A minibinder against a rhodanese-related sulfurtransferase from Weeksellaceae

The binder covered a surface where an exposed strand of the target ran beside a helix, with aromatic and aliphatic side chains between them and acidic ones around the rim. The target was a rhodanese-related sulfurtransferase from Weeksellaceae, or possibly one domain of it. All structures and effects on binding described here came from computation, and none from experiment.

Target sequence: MIDWLQNWYESQCDGDWEHYYGIKIETLDNPGWDISVDINNYIVADISWSIYGDFNSKWIGFKIKDSKFNGSCDPTSFKILLEVLKEIIDYQTNNPKEFKKYF

Starting sequence of the 92-residue binder: GSSSDREVTVRARVRDAERNLRLARLILRFALENFKGGKLKELDIEQRGEYLVIAKIYANEEYAEEAARELEALFREEGVDPGDISIRIRVQ

The predicted pose of the binder on its target:
């Protein structure tokens, strides 16, 4: 997952995007992880996913709105959160409507 | 929303944490495949612990009943009893 995230970030850097947009990762006092990723080079519908309560001590949630992915999760689920982000991005990359890389 | 838009709500009681999480990821995949062409417009997935999954999908009138049927089938293929699944379609 980390190699994927690094390669994806590099692919977004075009001399302009990285000055206004980016990736933020931080820890939470819940405890947990938080990630914010600008995905403004993709056409993505509004999506939300929320988990409430004790899910065997696991919890995860994310929201896509205004071309930004915001996700959070328990300390042990960050890989799953990144897998979800990757799935969304990969789907958009393999779709004809996602052509910014080629144009 | 538009007067032709529908809110499809599918609720499932799921008593297995791995199945609950797997269902949410499958619902996400389903929605991603159907956002293309404007069939589905928004997705909201809510899970309440290991016992409840709620999917709210905003679709145009033409596709709302199909989306409901496909989501129900997806839940049943994952082993959720029909008595634990409820579906509602509302005009937006």
């Amino acid at each position: 997952m980390i190699d994927w995230l690094q390669n994806w970030y590099e692919s977004q850097c075009d001399g302009d995007w990285e000055h206004y947009y980016g990736i933020k990762i931080e820890t939470l006092d819940n405890p947990g992880w938080d990630i914010s990723v600008d995905i403004n080079n993709y056409i993505v519908a509004d999506i939300s996913w929320s988990i409430y309560g004790d899910f065997n001590s696991k919890w995860i949630g994310f929201k896509i709105k205004d071309s930004k992915f915001n996700g959070s999760c328990d300390p042990t689920s960050f890989k799953i959160l990144l897998e979800v982000l990757k799935e969304i991005i990969d789907y958009q990359t393999n779709n004809p409507k996602e052509f910014k890389k080629y144009f | 929303g538009s007067s032709s838009d529908r809110e499809v709500t599918v609720r499932a009681r799921v008593r297995d944490a791995e199945r609950n999480l797997r269902l949410a990821r499958l619902i996400l995949r389903f929605a991603l495949e159907n956002f293309k062409g404007g069939k589905l417009k928004e997705l909201d997935i809510e899970q309440r612990g290991e016992y409840l999954v709620i999917a709210k999908i905003y679709a145009n009138e033409e596709y709302a009943e199909e989306a409901a049927r496909e989501l129900e089938a997806l839940f049943r293929e994952e082993g959720v009893d029909p008595g634990d699944i409820s579906i509602r379609i509302r005009v937006q």

The binder's second strand paired with the target backbone at D46, S48 and S50, while its first helix lay across target W49, F62, I88 and Y91. Each mutant was built from and compared with the parent, meaning the best design up to that point. Replacements always refer to the binder.

1. With R25→S and F35→E, the predicted hold on the target was far looser than the parent's. Both sites lay in the first helix, where R25 had rested on target W49 and formed a salt bridge with E83, and F35 had covered target A45 and I47. Serine is too short for that bridge, and glutamate suits a nonpolar patch poorly. The mutant could not be placed reliably, and either replacement might have been responsible.

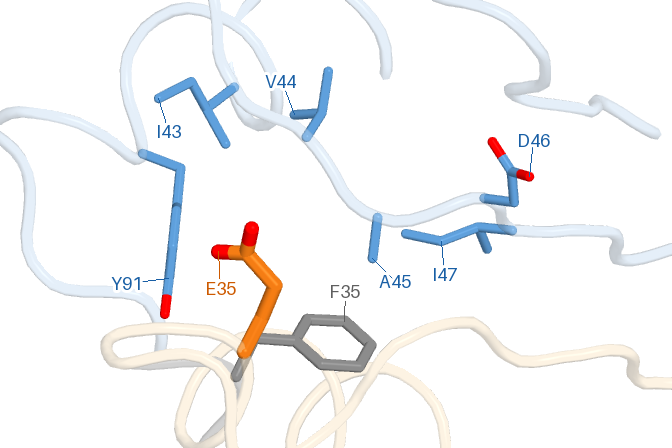
F35→E near target A45, I47 and Y91, with the old side chain gray, the new one orange and target residues blue. Here and below, any dashes link polar atoms that lie close in one sampled model; some don't hold up in repeat predictions, and the text doesn't count them.

2. Mutant L43→Y was predicted to lower affinity sharply. In the binder's pairing strand, L43 had made backbone hydrogen bonds with target D46 and S48 and leaned against I47. No dependable arrangement emerged for tyrosine, whose bulky, polar-tipped ring may not have fitted there.

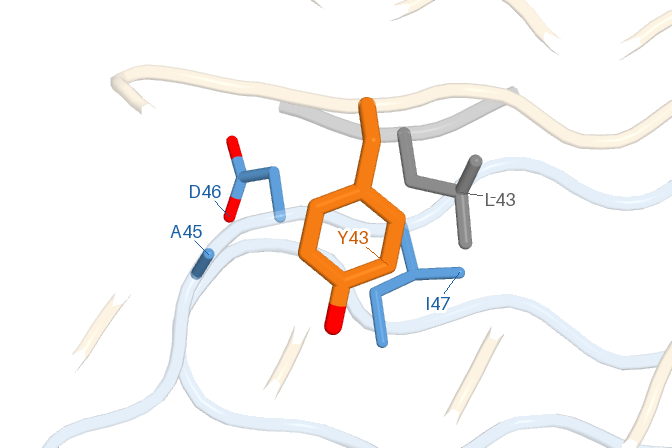
L43→Y beside target A45, D46 and I47.

3. For L43→K, computed affinity showed a large decline. Again the docking was uncertain. Lysine would have brought a charge to where leucine met target I47, probably an unfavorable exchange.

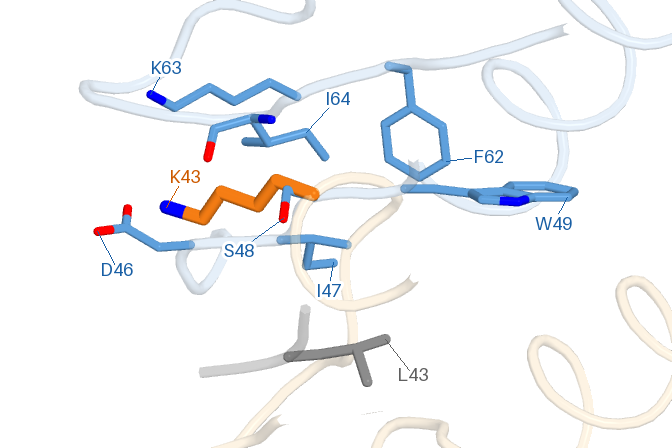
L43→K, laid onto the parent's pose, near target D46, I47, W49 and F62.

4. I45→V gave a far firmer modelled hold and became the parent. Valine kept this strand position's backbone hydrogen bonds with target S48 and S50 and its contact with W49. Binder A24 gained a hydrogen bond to target W49 involving the backbone, while binder D44 lost one to S48. The smaller side chain, still well suited to a strand, may have let the helix settle against the tryptophan.

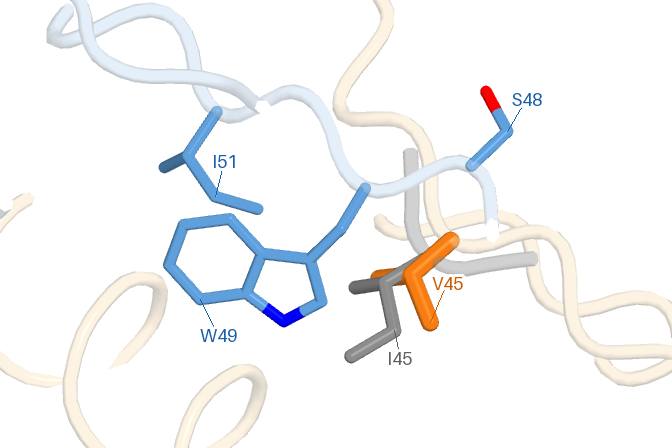
I45→V beside target S48, W49 and I51.

5. The pair K36→P and V45→I was predicted to weaken binding greatly. In the loop after the helix, K36 had lain against target E98, whereas proline only grazed F103. Isoleucine kept the strand contacts, but binder Q47 left target I51. Proline's rigidity or the reversal of the previous gain could each have contributed.

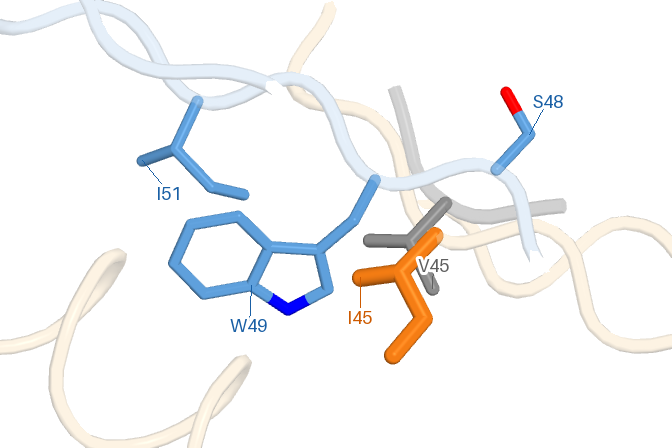
V45→I beside target S48, W49 and I51.

6. Computed affinity declined with L43→F and D44→F. F43 still met target I47, and F44 made fuller contact with S48 than aspartate had. However, the backbone hydrogen bonds from position 43 disappeared, as did binder Q47's contact with target I51. The added aromatic bulk apparently came at the expense of strand pairing.

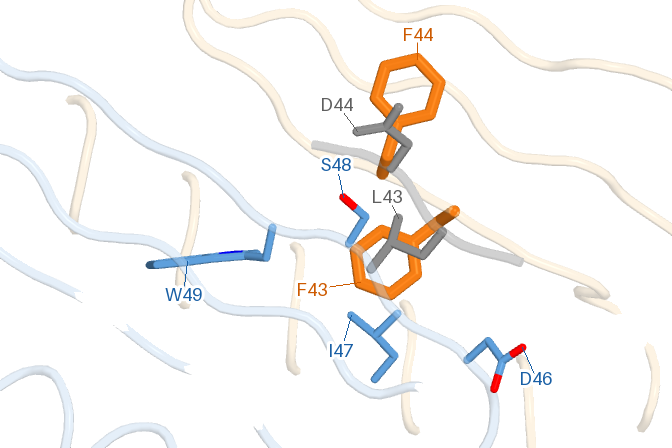
L43→F and D44→F along target D46, I47, S48 and W49.

7. With G38→S and E42→L, the expected hold was much looser. Leucine removed a like-charge clash between the binder's strand and target D46, while serine lost the loop glycine's faint contact with target Y102. The binder shifted, separating its L21 from target W49 and its A24 from I51, and breaking the A24 hydrogen bond. Losing glycine's flexibility might have caused this, but neither replacement was tested alone.

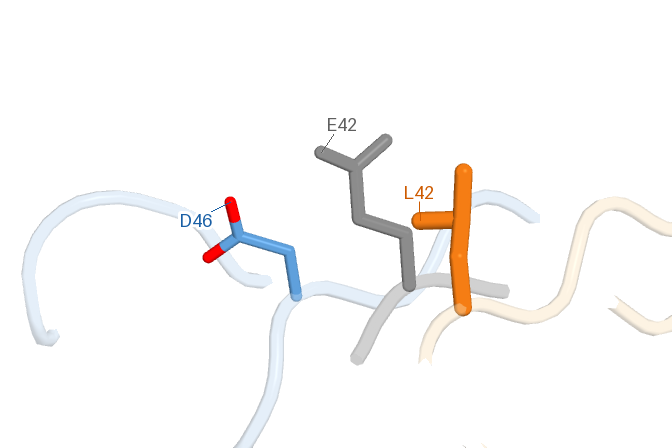
E42→L beside target D46.

8. Mutant K36→A, E42→R was predicted to enhance affinity and became the parent. Arginine lay against target D46, putting a positive charge where two acids had been close, although no salt bridge appeared. Alanine gave up target E98 and merely brushed Y91, and binder L28 lost target I88. Charge relief was a plausible explanation, but the credit belonged to the pair.

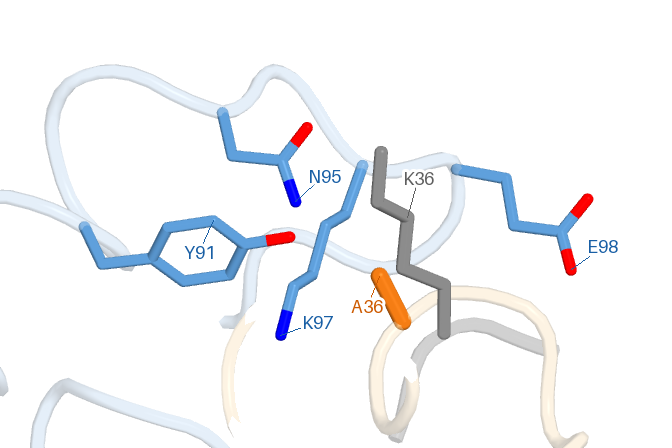
K36→A near target Y91, N95, K97 and E98.

9. Computed affinity fell steeply with D44→Y and E50→W. Tyrosine, like aspartate, scarcely reached target S48. In a binder loop, E50 had rested on target F55, but tryptophan found no stable partner, and binder L21 also lost target I80. Neither large ring added a useful contact.

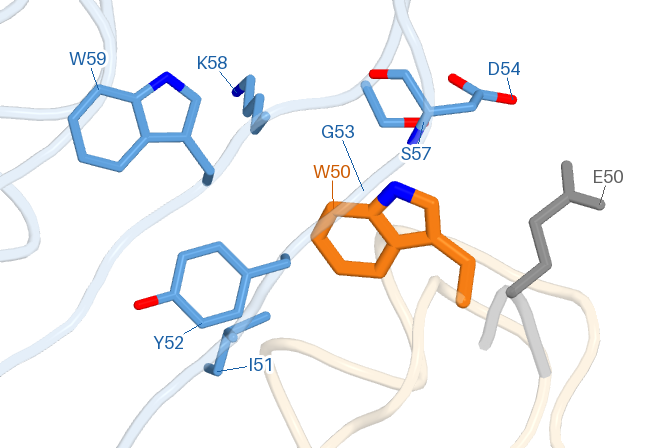
E50→W near target Y52, G53 and D54, with the old binder laid onto the new pose.

10. L28→M with F35→L left the predicted hold far looser. These helix residues had covered target F62 and the A45/I47 patch, respectively, and the mutant had no trustworthy placement. Both replacements were nonpolar, suggesting that shape mattered at one or both sites.

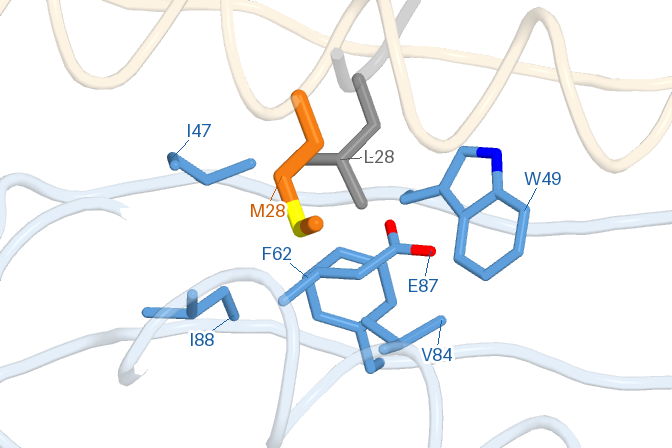
L28→M among target W49, F62, V84 and I88.

11. Mutant N20→A was predicted to preserve affinity, and the parent was kept. Both side chains at this helix position only skimmed target I51, although binder L28 regained target I88. The asparagine had apparently contributed little.

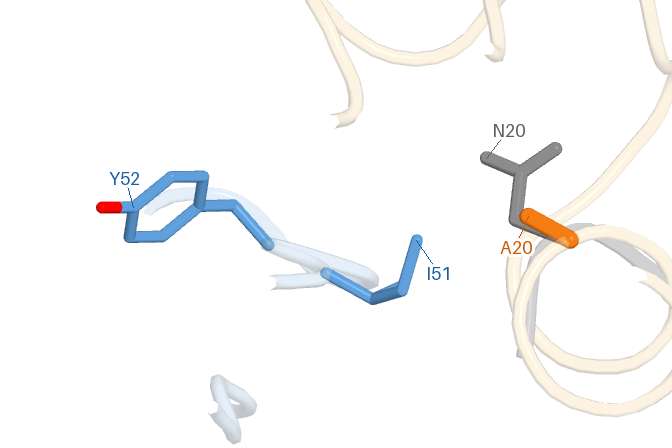
N20→A near target I51 and Y52.

12. For R25→L and L28→F, the computed decline in affinity was large. Leucine could not reproduce arginine's salt bridge with target E83, and phenylalanine may have crowded target F62. With no reliable model of the complex, these remained inferences.

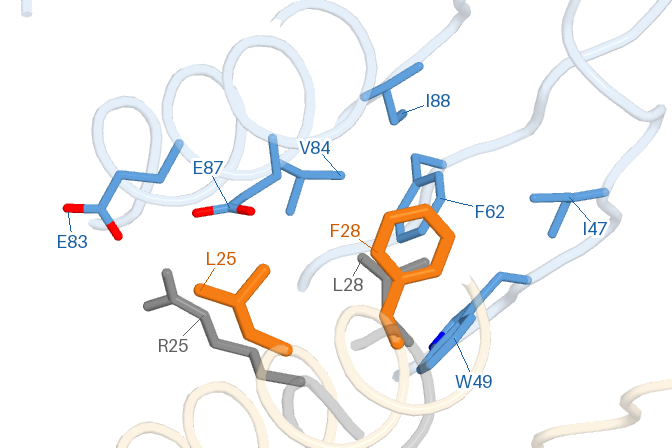
R25→L and L28→F facing target W49, F62, E83 and E87.

13. L43→A loosened the modelled hold greatly. Alanine kept the backbone hydrogen bonds with target D46 and S48 but no longer reached I47. Strand pairing alone therefore seemed insufficient. Together with the aromatic and charged replacements, this suggested a need for a medium-sized aliphatic side chain.

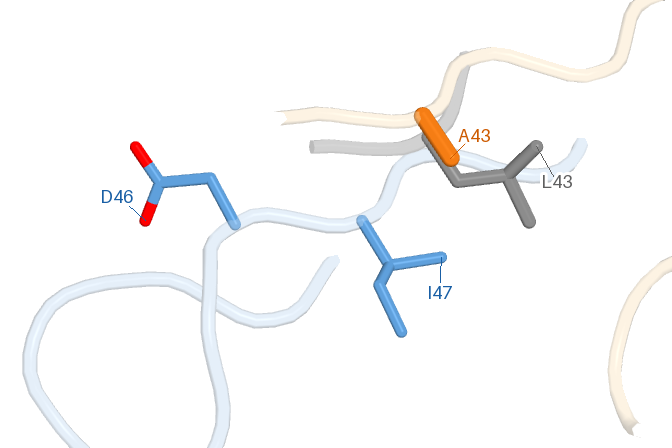
L43→A beside target D46 and I47.

14. The pair A24→F and K41→Q was predicted to lower affinity severely. F24 reached from the helix to target W49, F62 and V84 but lost alanine's hydrogen bond and its contact with I51. Glutamine, like lysine, stayed at the fringe near target A45. The binder moved, making new contacts but pulling its L21 and R25 off target W49 and its L28 off F62. The ring may have acted as a wedge.

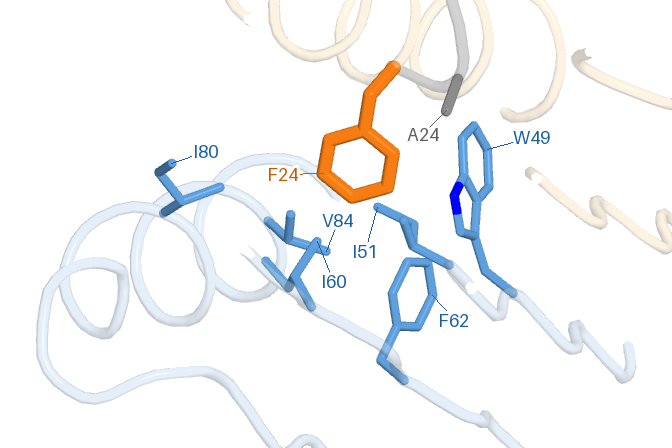
A24→F among target W49, I51, F62 and V84.

15. Computed affinity improved with N20→R and D44→E, and this mutant became the parent. Where asparagine had hardly reached the target, arginine lay along I51, hydrogen-bonded to the Y52 backbone and formed a salt bridge with D54. E44 remained marginal at target S48. Binder E33 gained a hydrogen bond to target Y91, while binder L21 lost I80 and binder Q47 lost its backbone bond with S50. Arginine's reach and charge offered a likely explanation, though it was never tested alone.

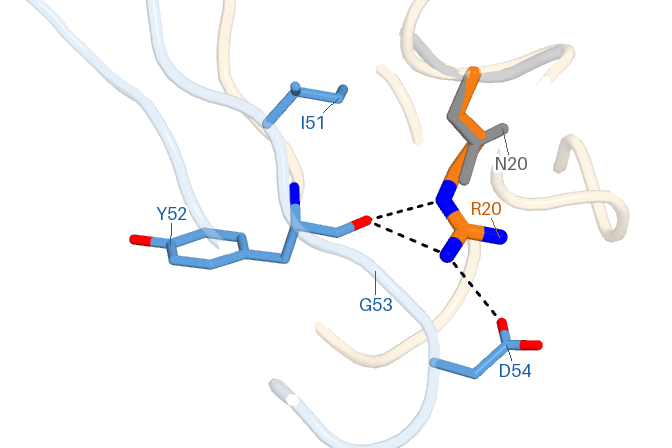
N20→R beside target I51, Y52 and D54.

16. With L21→W and E46→D, the predicted hold was looser. Tryptophan extended the helix's contact from target I51 to W49 and I60, and the new strand aspartate hydrogen-bonded to target S50. Binder R25 also gained a salt bridge with target E87, and binder F35 reached F99. Against these gains, binder R20 left target I51, so the contacts did not readily explain the decline.

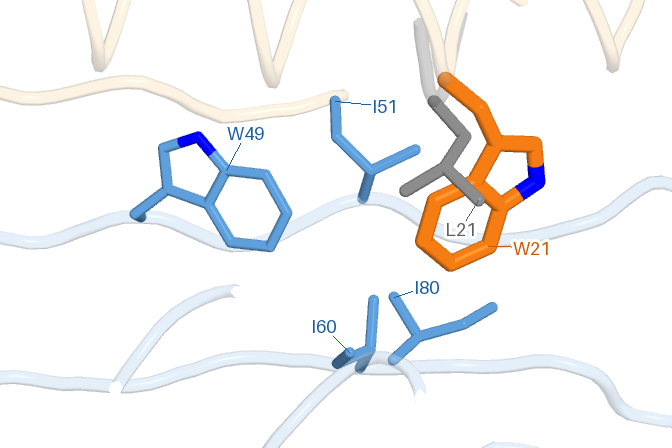
L21→W among target W49, I51, I60 and I80.

17. Mutant L21→F, L32→Q was expected to lower affinity substantially. Phenylalanine added target I60, but binder R20 again left I51. Further along the helix, L32 had spanned target E87, I88 and Y91, whereas glutamine kept only Y91. Binder R29's contact and E33's hydrogen bond with that tyrosine also went. Gains elsewhere, including restored pairing at target S50, apparently could not offset these losses.

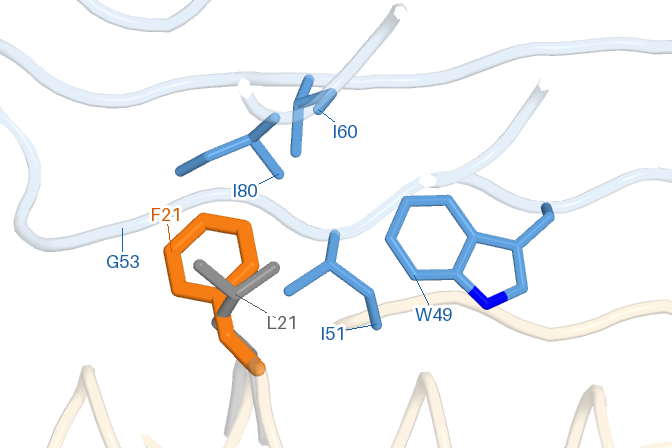
L21→F near target W49, I51 and I60.

18. Computed affinity dropped sharply with K41→H and V45→W. Histidine stayed peripheral, near target A45 and D46, and tryptophan kept valine's backbone bonds and contact with target W49. However, binder R20 and L21 both left target I51, and R20 lost its hydrogen bond to Y52. The large ring probably pushed that end of the helix away.

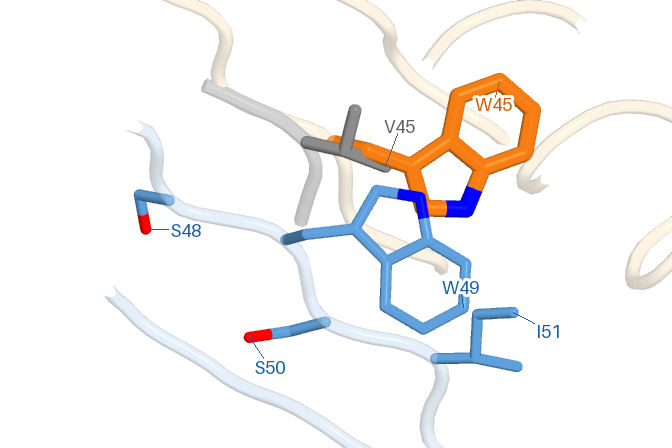
V45→W beside target S48, W49, S50 and I51.

19. With E33→A and V45→I, the modelled hold was about the same, so the parent stayed. Alanine still touched target Y91 but could not hydrogen-bond to it, and isoleucine kept the strand contacts. Binder R25 gained a salt bridge with target E87, while binder R29 lost Y91 and L32 lost E87. Valine's earlier advantage thus seemed to depend on the surrounding sequence, or was masked by the other replacement.

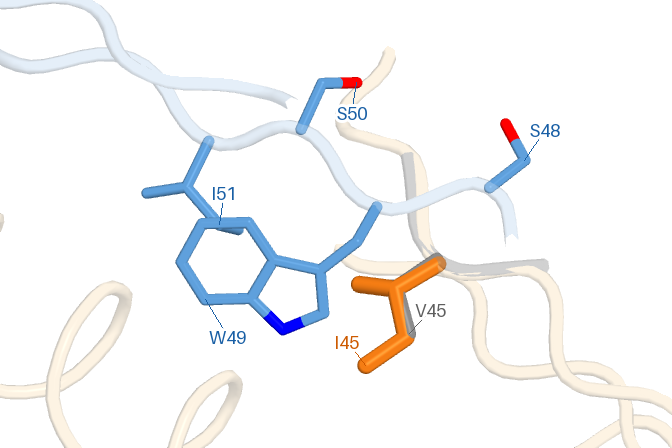
V45→I beside target S48, W49, S50 and I51.

The best design was mutant 15, which carried N20→R, K36→A, E42→R, D44→E and I45→V. It was predicted to bind far better than the starting design, with a confidently modelled interface.

Final sequence: GSSSDREVTVRARVRDAERRLRLARLILRFALENFAGGKLKRLEVEQRGEYLVIAKIYANEEYAEEAARELEALFREEGVDPGDISIRIRVQ

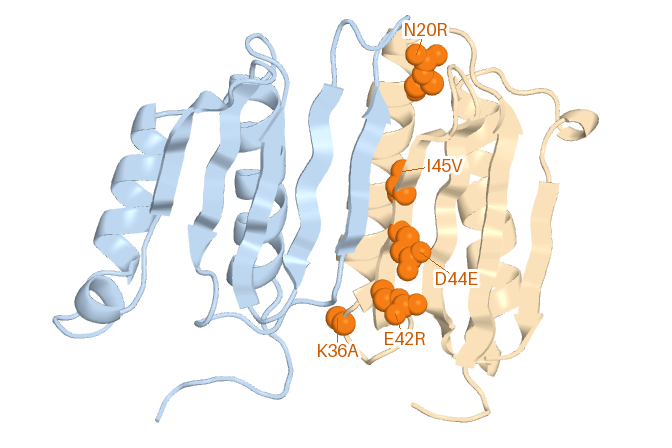
The final complex, with the target pale blue, the binder pale orange and side chains that differ from the start shown as orange spheres.

The predictions favored a binder that paired its strand with target D46, S48 and S50 and fitted closely over the adjacent nonpolar surface. On that strand, they favored leucine at 43 against target I47, and a compact branched residue at 45 against W49, with valine the safer choice. On the helix, the best design kept a small A24 over target W49, leucines at 21, 28 and 32 against I51, F62, I88 and Y91, and F35 over A45 and I47. Around the rim, it set binder arginines 20, 25, 29 and 42 against target D54, E83, E87 and D46, respectively. Much of this evidence came from paired replacements, leaving individual contributions uncertain. The changes to avoid, by these predictions, were shrinking or charging position 43, putting polar residues on the nonpolar patches, and adding aromatic bulk at 21, 24, 28 or 43 to 45, even where it made new contacts.